# Minibinder substitutions against a Variovorax DMP19 domain protein

The surface covered by the binder was largely helical, with tryptophans lying among acidic side chains, asparagines and glutamines. It belonged to the DNA mimic protein DMP19 C-terminal domain-containing protein from Variovorax, and the sequence used may be one domain of that protein.

Target sequence: MVNDIAAALRIERVTLGTDSLQLTLANGSEHPQPYRLHSVLEKATSAQRAQWVLVDGGCGISWPALAQPDEVGLINTCDLAWEASYDAAMASLKEAGWKLEALPSREQDLCALWRLEADMNNGGFLQFFGNWGEANCRIALEALRKIGAHQALAIVQRQRDILQRLEDDPRMQSMQDIYRLLTEAESEELDALDHAFWAYPDRLAPLGLACYGLAGNVPPGSMRVEPIERP

Starting minibinder, 75 residues: MEELFSKELKLILKLKDKKEYAKKKYELVKELFGNIDEAVKAVYRFMKRRGLSKEELKKFREYNKEFWKYYLSQQ

In silico complex, binder last:
């Protein structure tokens, strides 16, 4: 299953245009990547932009002369496809009036994973839990288990367990109280676990795609973001 | 659109006070987004674009932790 998804998303052609590069994948899909969305490429000359290499079995593309290389690349098609899956699930949530419970299980899992991944990367577990609470946390933890993201699961489960002490504390009037009621040691452990998550011990994109499949009829343009004029 | 998050990067580079950043970002988010899922999505996409150096990304995450702490205090 994972190999089938990666094979479909392998980059077969890179076309350098004036304002964007075009990635053509093995499954025939095309993904424009505006240079302005990647500051390293925005600042590069045409000659520098041509010095790309494929990594991650052909799903990633990197520019070693412009940025420190890593194994996934500056742009990775698994990340693009996973973002499209999140977008489709969140669109369904919006159409359901933001009522998560109204969605099928697959879409509930994708929405909870989106909220987890976005909030963890934006600020950490307390942001995620403060915004979405126990119900979303439970769905996200189960989804991490389903996709086999066992290291991420262990991290987030421990963060949730740290909050267990506060569940029945009468001083808990709102989620903001969590910051006031945590001990210094608890706050330090939560922060350390945030950093462990940020090390990306599990790549959620390929794991999630293997479990949930690709987004159905996601238009190629939904992955495109037009550059915004700067003031 | 994401034009305001380009302005956020400029603010991060200029502002040294994380609490002042948090308040200014809160005002921008409240003005522009009718829903927290949309705000979370926009901030996450800014992070994922990988235009930030590792040091800039670390700063952004620490500043954003302060923003969300402030945001939750306003709920």
């Amino acid at each position: 299953m994972v190999n089938d998804i990666a094979a479909a998303l392998r980059i077969e052609r890179v076309t350098l245009g004036t304002d964007s590069l075009q990635l053509t994948l093995a499954n025939g899909s095309e993904h424009p990547q505006p240079y302005r969305l990647h500051s390293v490429l925005e600042k590069a000359t045409s000659a520098q932009r041509a010095q790309w290499v494929l990594v991650d079995g052909g799903c990633g593309i990197s520019w070693p002369a412009l940025a420190q290389p890593d194994e996934v690349g500056l742009i990775n098609t698994c990340d693009l496809a996973w973002e499209a899956s999140y977008d489709a699930a969140m669109a369904s949530l919006k159409e359901a009036g933001w009522k998560l419970e109204a969605l099928p299980s697959r879409e509930q899992d994708l929405c909870a994973l989106w909220r987890l991944e976005a909030d963890m990367n934006n600020g950490g577990f307390l942001q995620f839990f403060g915004n979405w609470g126990e119900a979303n946390c439970r769905i996200a933890l189960e989804a991490l288990r389903k996709i086999g993201a066992h290291q991420a699961l262990a991290i987030v489960q421990r963060q949730r367990d740290i909050l267990q002490r506060l569940e029945d504390d009468p001083r808990m009037q709102s989620m903001q109280d969590i910051y006031r009621l945590l001990t210094e040691a608890e706050s330090e452990e939560l922060d350390a676990l945030d950093h462990a998550f940020w090390a990306y011990p599990d790549r959620l994109a390929p794991l999630g795609l293997a479990c949930y499949g690709l987004a159905g009829n996601v238009p190629p343009g939904s992955m495109r973001v037009e550059p915004i004029e700067r003031p | 659109m994401e034009e305001l998050f380009s302005k956020e990067l400029k603010l991060i580079l200029k502002l040294k006070d994380k609490k002042e950043y948090a308040k200014k970002k809160y005002e921008l988010v409240k003005e522009l987004f009718g829903n927290i899922d949309e705000a979370v999505k926009a901030v996450y996409r800014f992070m994922k674009r990988r235009g930030l150096s590792k040091e800039e990304l670390k700063k952004f995450r620490e500043y954003n932790k302060e923003f969300w702490k402030y945001y939750l205090s306003q709920q």

All structures were computer models, and every effect on binding was predicted from them rather than measured.

At the start, binder helix 3 reached from target Trp98 and Trp132, past Asn122, to Glu83. Binder helix 4 lay across target Gln127, Tyr179 and Trp198. Each round made one or two substitutions in the incumbent, the best design up to that point.

## The end of helix 3 and the adjoining loop

In round 1, arginine 49 to tyrosine was worth a look, because it improved predicted binding. The arginine had rested against target Leu37 and Val225, with a backbone hydrogen bond to His38. The tyrosine lay against target His38 and Glu83 and hydrogen-bonded to the glutamate. A ring with a polar tip seemed to suit this partly acidic patch, even though binder Arg45 lost its salt bridge to target Asp87. Tyr49 was carried forward.

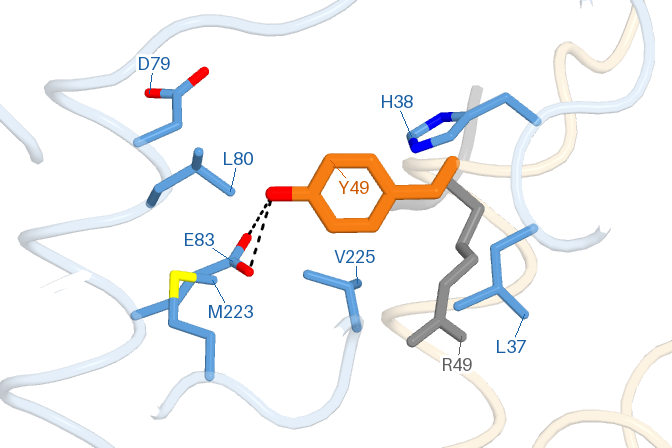
Arginine 49 (gray) to tyrosine (orange), with target residues in blue, including Leu37, His38, Glu83 and Val225. The close-ups each come from a single predicted structure, whose polar contacts are dashed; the text follows the consensus of the predictions, so the two can differ.

The round 2 variant, arginine 50 to leucine, was predicted to be a weaker binder than the incumbent. From its loop, the arginine had formed a salt bridge with target Glu42 and hydrogen bonds involving Arg36 and Ser39. Leucine found no lasting partner, and the binder shifted. This polar edge probably had little to offer a hydrocarbon side chain, and Arg50 stayed.

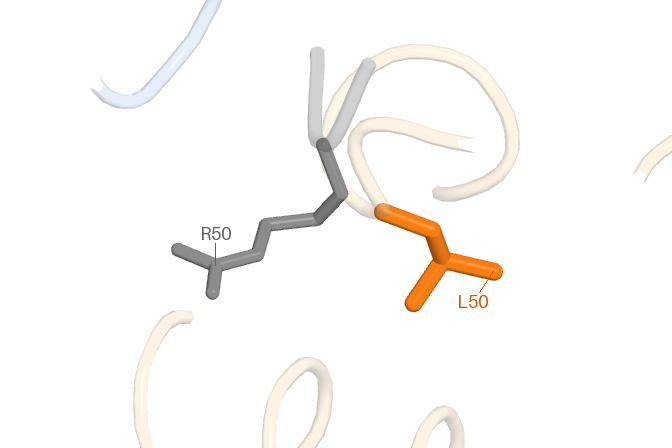
Arginine 50 to leucine, with the earlier binder laid onto the new pose and no target residue near enough to draw.

## The central contacts of helices 3 and 4

Round 3 combined arginine 45 to glycine with asparagine 64 to glutamine, which was harmful to modelled binding. Glycine gave up a salt bridge with target Glu83 and may also have loosened helix 3. Glutamine still hydrogen-bonded to target Asn122, but lacked the asparagine's bonds to that residue's backbone and to Gln127. The binder moved and lost contacts with target Met90, Trp98 and Trp132. The two effects could not be separated, and neither substitution was kept.

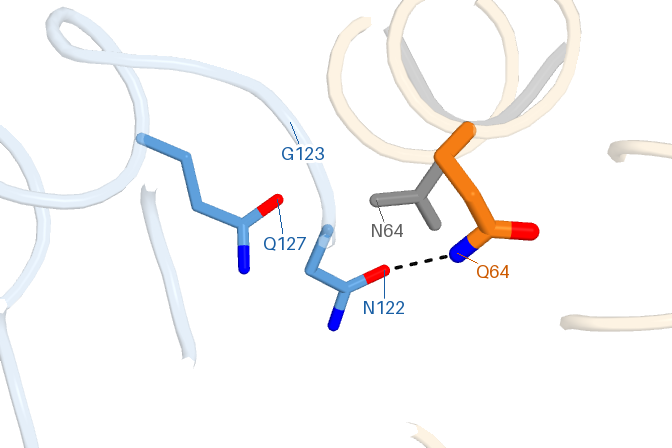
Asparagine 64 to glutamine, beside target Asn122, Gly123 and Gln127.

After tyrosine 44 to threonine in round 4, computed binding was worse than the incumbent's. The tyrosine had spanned target Trp114, Ala118 and Asn121 and hydrogen-bonded to Glu117. Threonine reached only Trp114, in an altered pose. It was presumably too short to cover the patch or reach the acid, so Tyr44 remained.

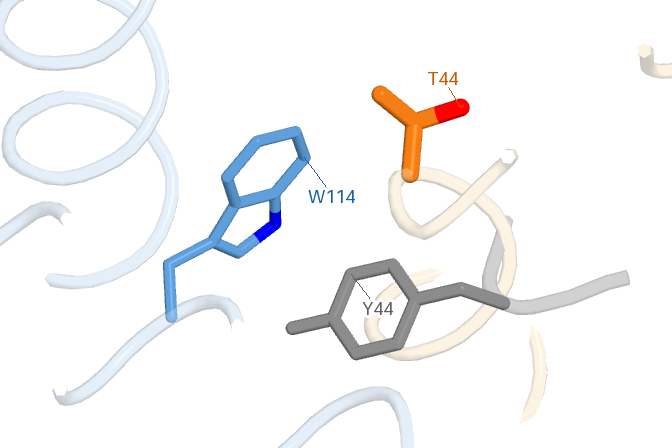
Tyrosine 44 to threonine near target Trp114, with the earlier binder laid onto the new pose.

Round 5, arginine 61 to methionine with leucine 72 to tryptophan, was worth a look, because it greatly impaired predicted binding. Methionine kept the arginine's contact with target Trp198 and touched Asn121 and Asn122, but the hydrogen bonds to Asn121 were gone. Where leucine had met target Tyr179, tryptophan also spread over Leu126, Gln127, Gly130 and Met175 and hydrogen-bonded to Asn131. Lost polar bonds, crowding by the large ring, or both may have outweighed that wider coverage. The pair was dropped.

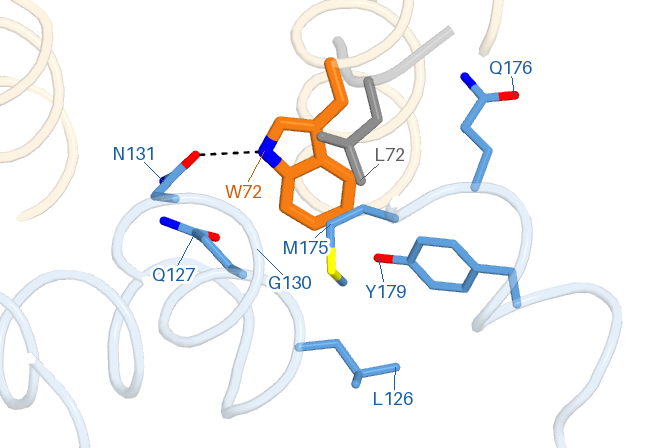
Leucine 72 to tryptophan, among target Leu126, Gln127, Gly130, Asn131, Met175 and Tyr179.

Versus the incumbent, the valine 40 to leucine variant of round 6 was expected to be much the weaker binder. Valine had only grazed target Ala118, Asp119, Asn122 and Asn131. Leucine held no stable contact, the pose changed, and binder Tyr44 came away from target Ala118 and Asn121. The compact valine, which was retained, may have mattered by letting helix 3 sit close to the target.

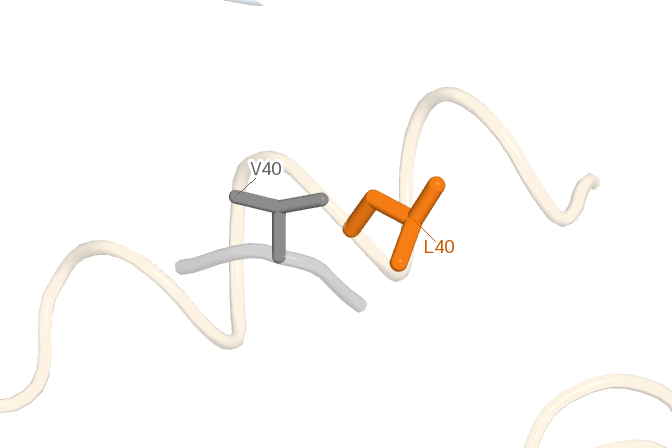
Valine 40 to leucine, with the earlier binder superposed on the new pose and no target residue within drawing range.

In round 7, valine 43 to lysine was harmful to predicted binding and was set aside. Valine had sat against target Asn122, which the lysine hardly reached. The binder settled differently, losing contacts with target Trp98 and Trp132. A long, charged side chain probably fitted this close approach less well than a short, nonpolar one.

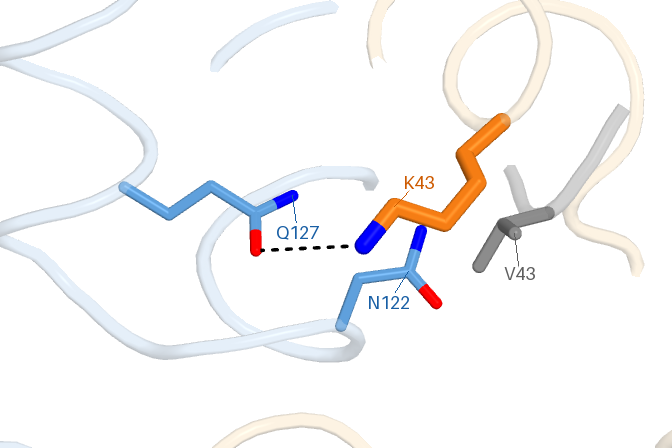
Valine 43 to lysine near target Asn122 and Gln127, with the earlier binder laid onto the new pose.

## Helix 1 and the start of helix 3

With glutamate 3 to tryptophan in round 8, modelled binding was better than the incumbent's. The glutamate had formed a salt bridge with target Arg36. Tryptophan lay against both Arg36 and target Glu229, with a backbone hydrogen bond to the latter. Its broad ring plausibly buried more surface at this rim. Elsewhere, binder Lys25 gained a hydrogen bond to target Asn122, while binder residues 35 to 37 lost some contacts. Trp3 joined the incumbent.

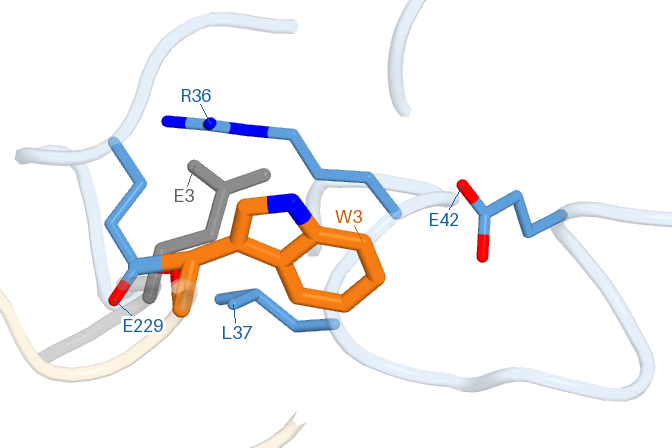
Glutamate 3 to tryptophan, with target Arg36, Leu37, Glu42 and Glu229.

Isoleucine 36 to lysine, in round 9, merited a look because it weakened computed binding. Isoleucine had just brushed target Asn122 and Gln127, whereas lysine lay along Asn131 and Trp132 and hydrogen-bonded to the Asn131 backbone. Its neighbours regained target Met90 and Trp98, but binder Lys25, Tyr44 and Lys48 lost contacts with target Asn122, Glu83 and Asp79, respectively. In this background the losses apparently outweighed the gains, and the incumbent stood.

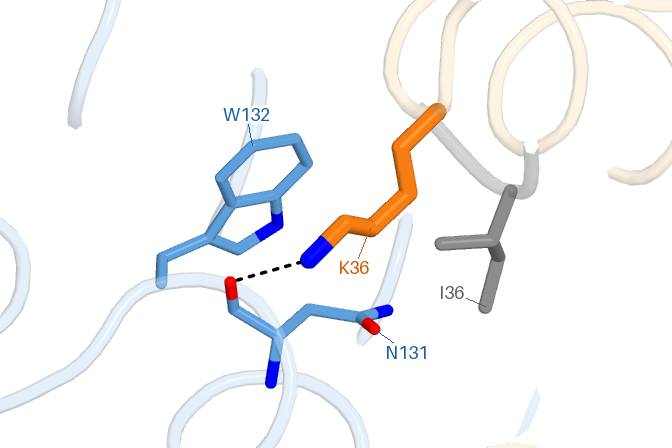
Isoleucine 36 to lysine beside target Asn131 and Trp132, with the earlier binder laid onto the new pose.

## Helix 4 and its neighbours on helix 3

The asparagine 64 to serine variant of round 10 was predicted to bind about as well as the incumbent. Asparagine had leaned on target Asn122, and serine hydrogen-bonded to that residue's backbone. Binder Tyr44 regained its bond to target Glu117, while binder Lys25 lost its bond to Asn122. Either small polar residue seemed adequate here, and Asn64 stayed.

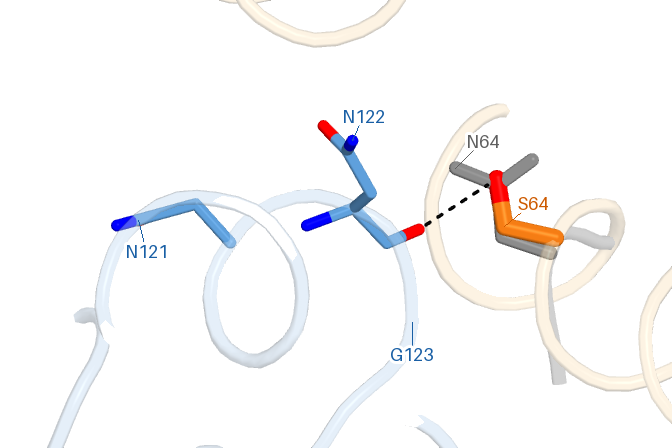
Asparagine 64 to serine, beside target Asn121, Asn122 and Gly123.

In round 11, aspartate 37 to serine together with tryptophan 68 to lysine was very harmful to predicted binding. The aspartate had touched target Trp132, and the tryptophan had covered target Leu126, Gln127 and Asn131 while hydrogen-bonding to Tyr179. The variant could not be placed reliably on the target, so there were no new contacts to explain the result or single out either substitution. Both were discarded.

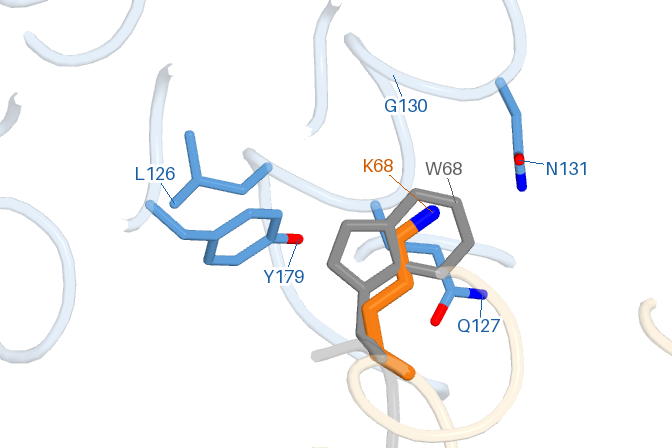
Tryptophan 68 to lysine, with target Leu126, Gln127, Gly130, Asn131 and Tyr179.

Round 12 paired isoleucine 36 to lysine with tryptophan 68 to methionine, and computed binding was better than the incumbent's. Lysine again engaged target Asn131 and Trp132. Methionine gave up the tryptophan's contacts with target Leu126 and Tyr179 and settled on Gln127, Gly130 and Asn131. The binder shifted and recovered target Met90 and Trp98.

Lys36 alone had lowered predicted binding from the same incumbent, so Met68 made the difference in its presence, perhaps because a flexible chain let both residues fit around target Asn131. Met68 was never tried alone. Both were carried forward.

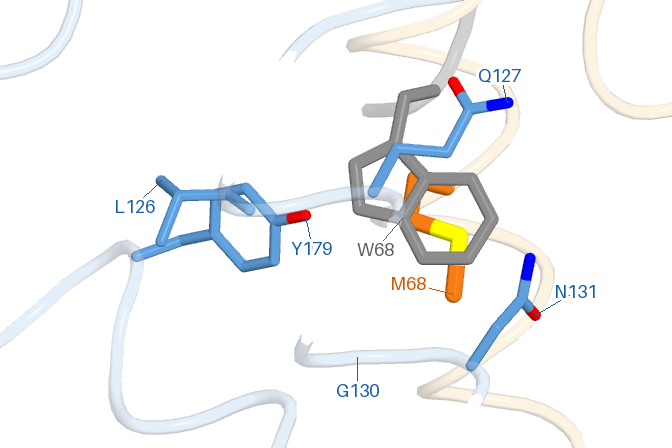
Tryptophan 68 to methionine, with target Leu126, Gln127, Gly130, Asn131 and Tyr179.

Glutamate 38 to aspartate with arginine 61 to phenylalanine, in round 13, deserved a look because it severely impaired modelled binding. The glutamate had formed a salt bridge with target Lys94 and touched Trp98, while the arginine had hydrogen-bonded to target Asn121 and rested on Trp198. No trustworthy pose emerged for the variant. Aspartate's shorter reach and the phenyl ring's lack of hydrogen-bond donors were both possible causes, and neither substitution was adopted.

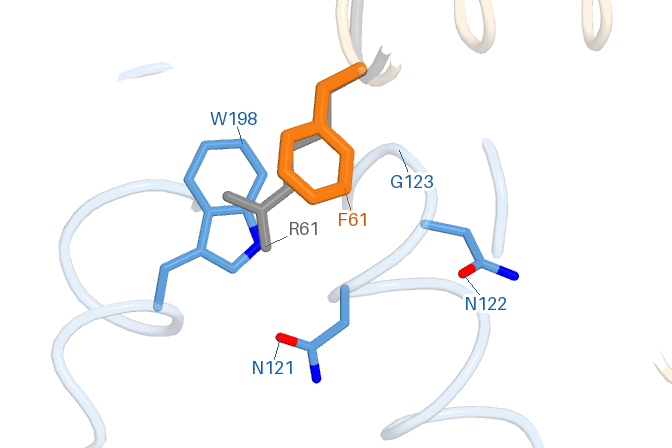
Arginine 61 to phenylalanine, with the variant laid onto the earlier pose near target Asn121, Asn122, Gly123 and Trp198.

## Along the face of helix 3 and the tip of helix 4

The round 14 variant, lysine 48 to histidine plus serine 73 to threonine, was predicted to be a far weaker binder than the incumbent. Histidine lost the lysine's salt bridge to target Glu83 and found no replacement, while threonine, like serine, only skimmed target Gln176. The pose shifted, parting binder Trp3 from target Glu229 and binder Tyr49 from target Val225. Losing the long, positive side chain was a plausible cause, though it was not isolated and binder Arg45 took over the bridge. The incumbent was unchanged.

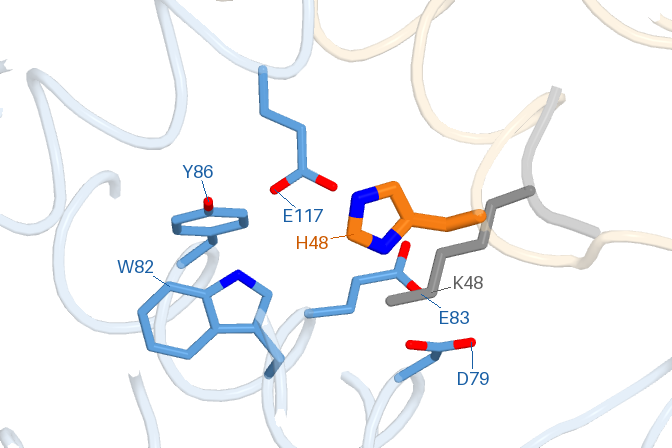
Lysine 48 to histidine near target Asp79, Trp82, Glu83, Tyr86 and Glu117, with the earlier binder laid onto the new pose.

In round 15, valine 40 to isoleucine was harmful to computed binding. Isoleucine preserved the valine's contact with target Asp119 and its backbone hydrogen bond to Asn122, and added Ala118 and Trp132. Farther away, some polar contacts formed, but those with target Lys94 and Glu226 were lost, as was the contact between binder Trp3 and target Glu229. Even one extra carbon may have disturbed the seating of the helix, and valine was kept.

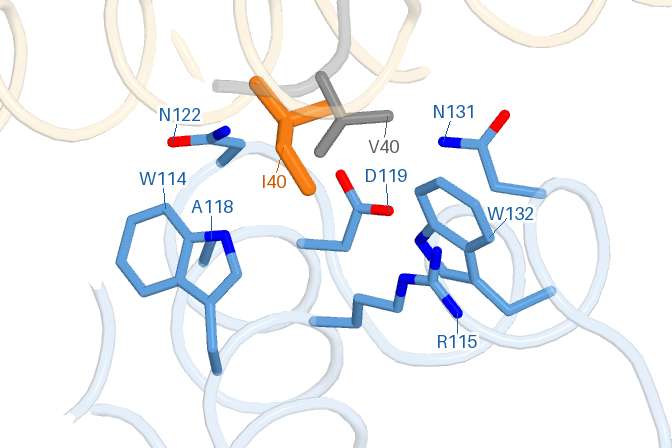
Valine 40 to isoleucine, among target residues including Ala118, Asp119, Asn122 and Trp132.

After valine 40 to arginine and lysine 48 to alanine in round 16, predicted binding was far worse than the incumbent's. Arginine exchanged the valine's contacts with target Asp119 and Asn122 for a hydrogen bond to Asn131. Alanine could not keep the salt bridge to target Glu83, and the binder moved. Added bulk at one site and lost charge at the other could both have contributed. The pair was rejected.

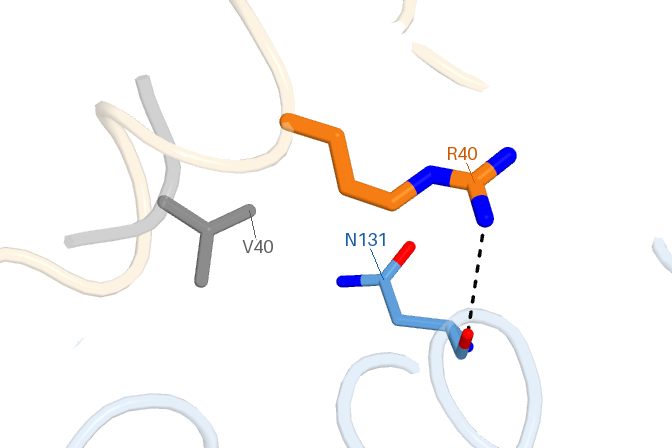
Valine 40 to arginine near target Asn131, with the earlier binder laid onto the new pose.

## The whole interface

The best design was the round 12 variant, carrying Trp3, Lys36, Tyr49 and Met68. Its interface was modelled with confidence, and it was predicted to bind far better than the start.

Final sequence: MEWLFSKELKLILKLKDKKEYAKKKYELVKELFGNKDEAVKAVYRFMKYRGLSKEELKKFREYNKEFMKYYLSQQ

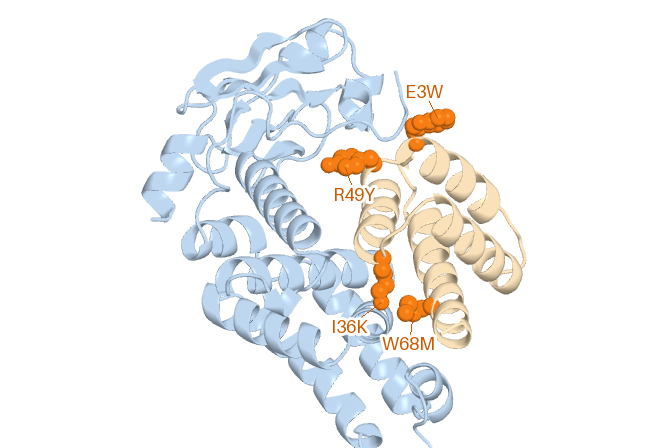
The final complex, with the target pale blue, the binder pale orange and the side chains that differ from the start as orange spheres.

The predictions favored a binder whose helix 3 sat close to target Asn122 on the compact Val40 and Val43, with the aromatic Tyr44 covering target Trp114 and Ala118. Complementary charges surrounded this centre: binder Asp37, Glu38, Lys41 and Lys48 paired with target Arg115, Lys94, Asp87 and Glu83, respectively. On helix 4, the preferred designs kept the hydrogen-bonding Arg61, a small polar residue at 64, and the flexible Met68 in company with helix 3's Lys36. At the rim, the models favored aromatic residues at binder positions 3 and 49 and arginine over leucine at 50.

The predictions argued against enlarging binder position 40, placing lysine at 43 or shortening 44. Paired substitutions that removed the charge at 37, 45, 48 or 61 also lowered predicted binding. Extra contacts at one residue were a poor guide unless the rest of the modelled interface could accommodate them.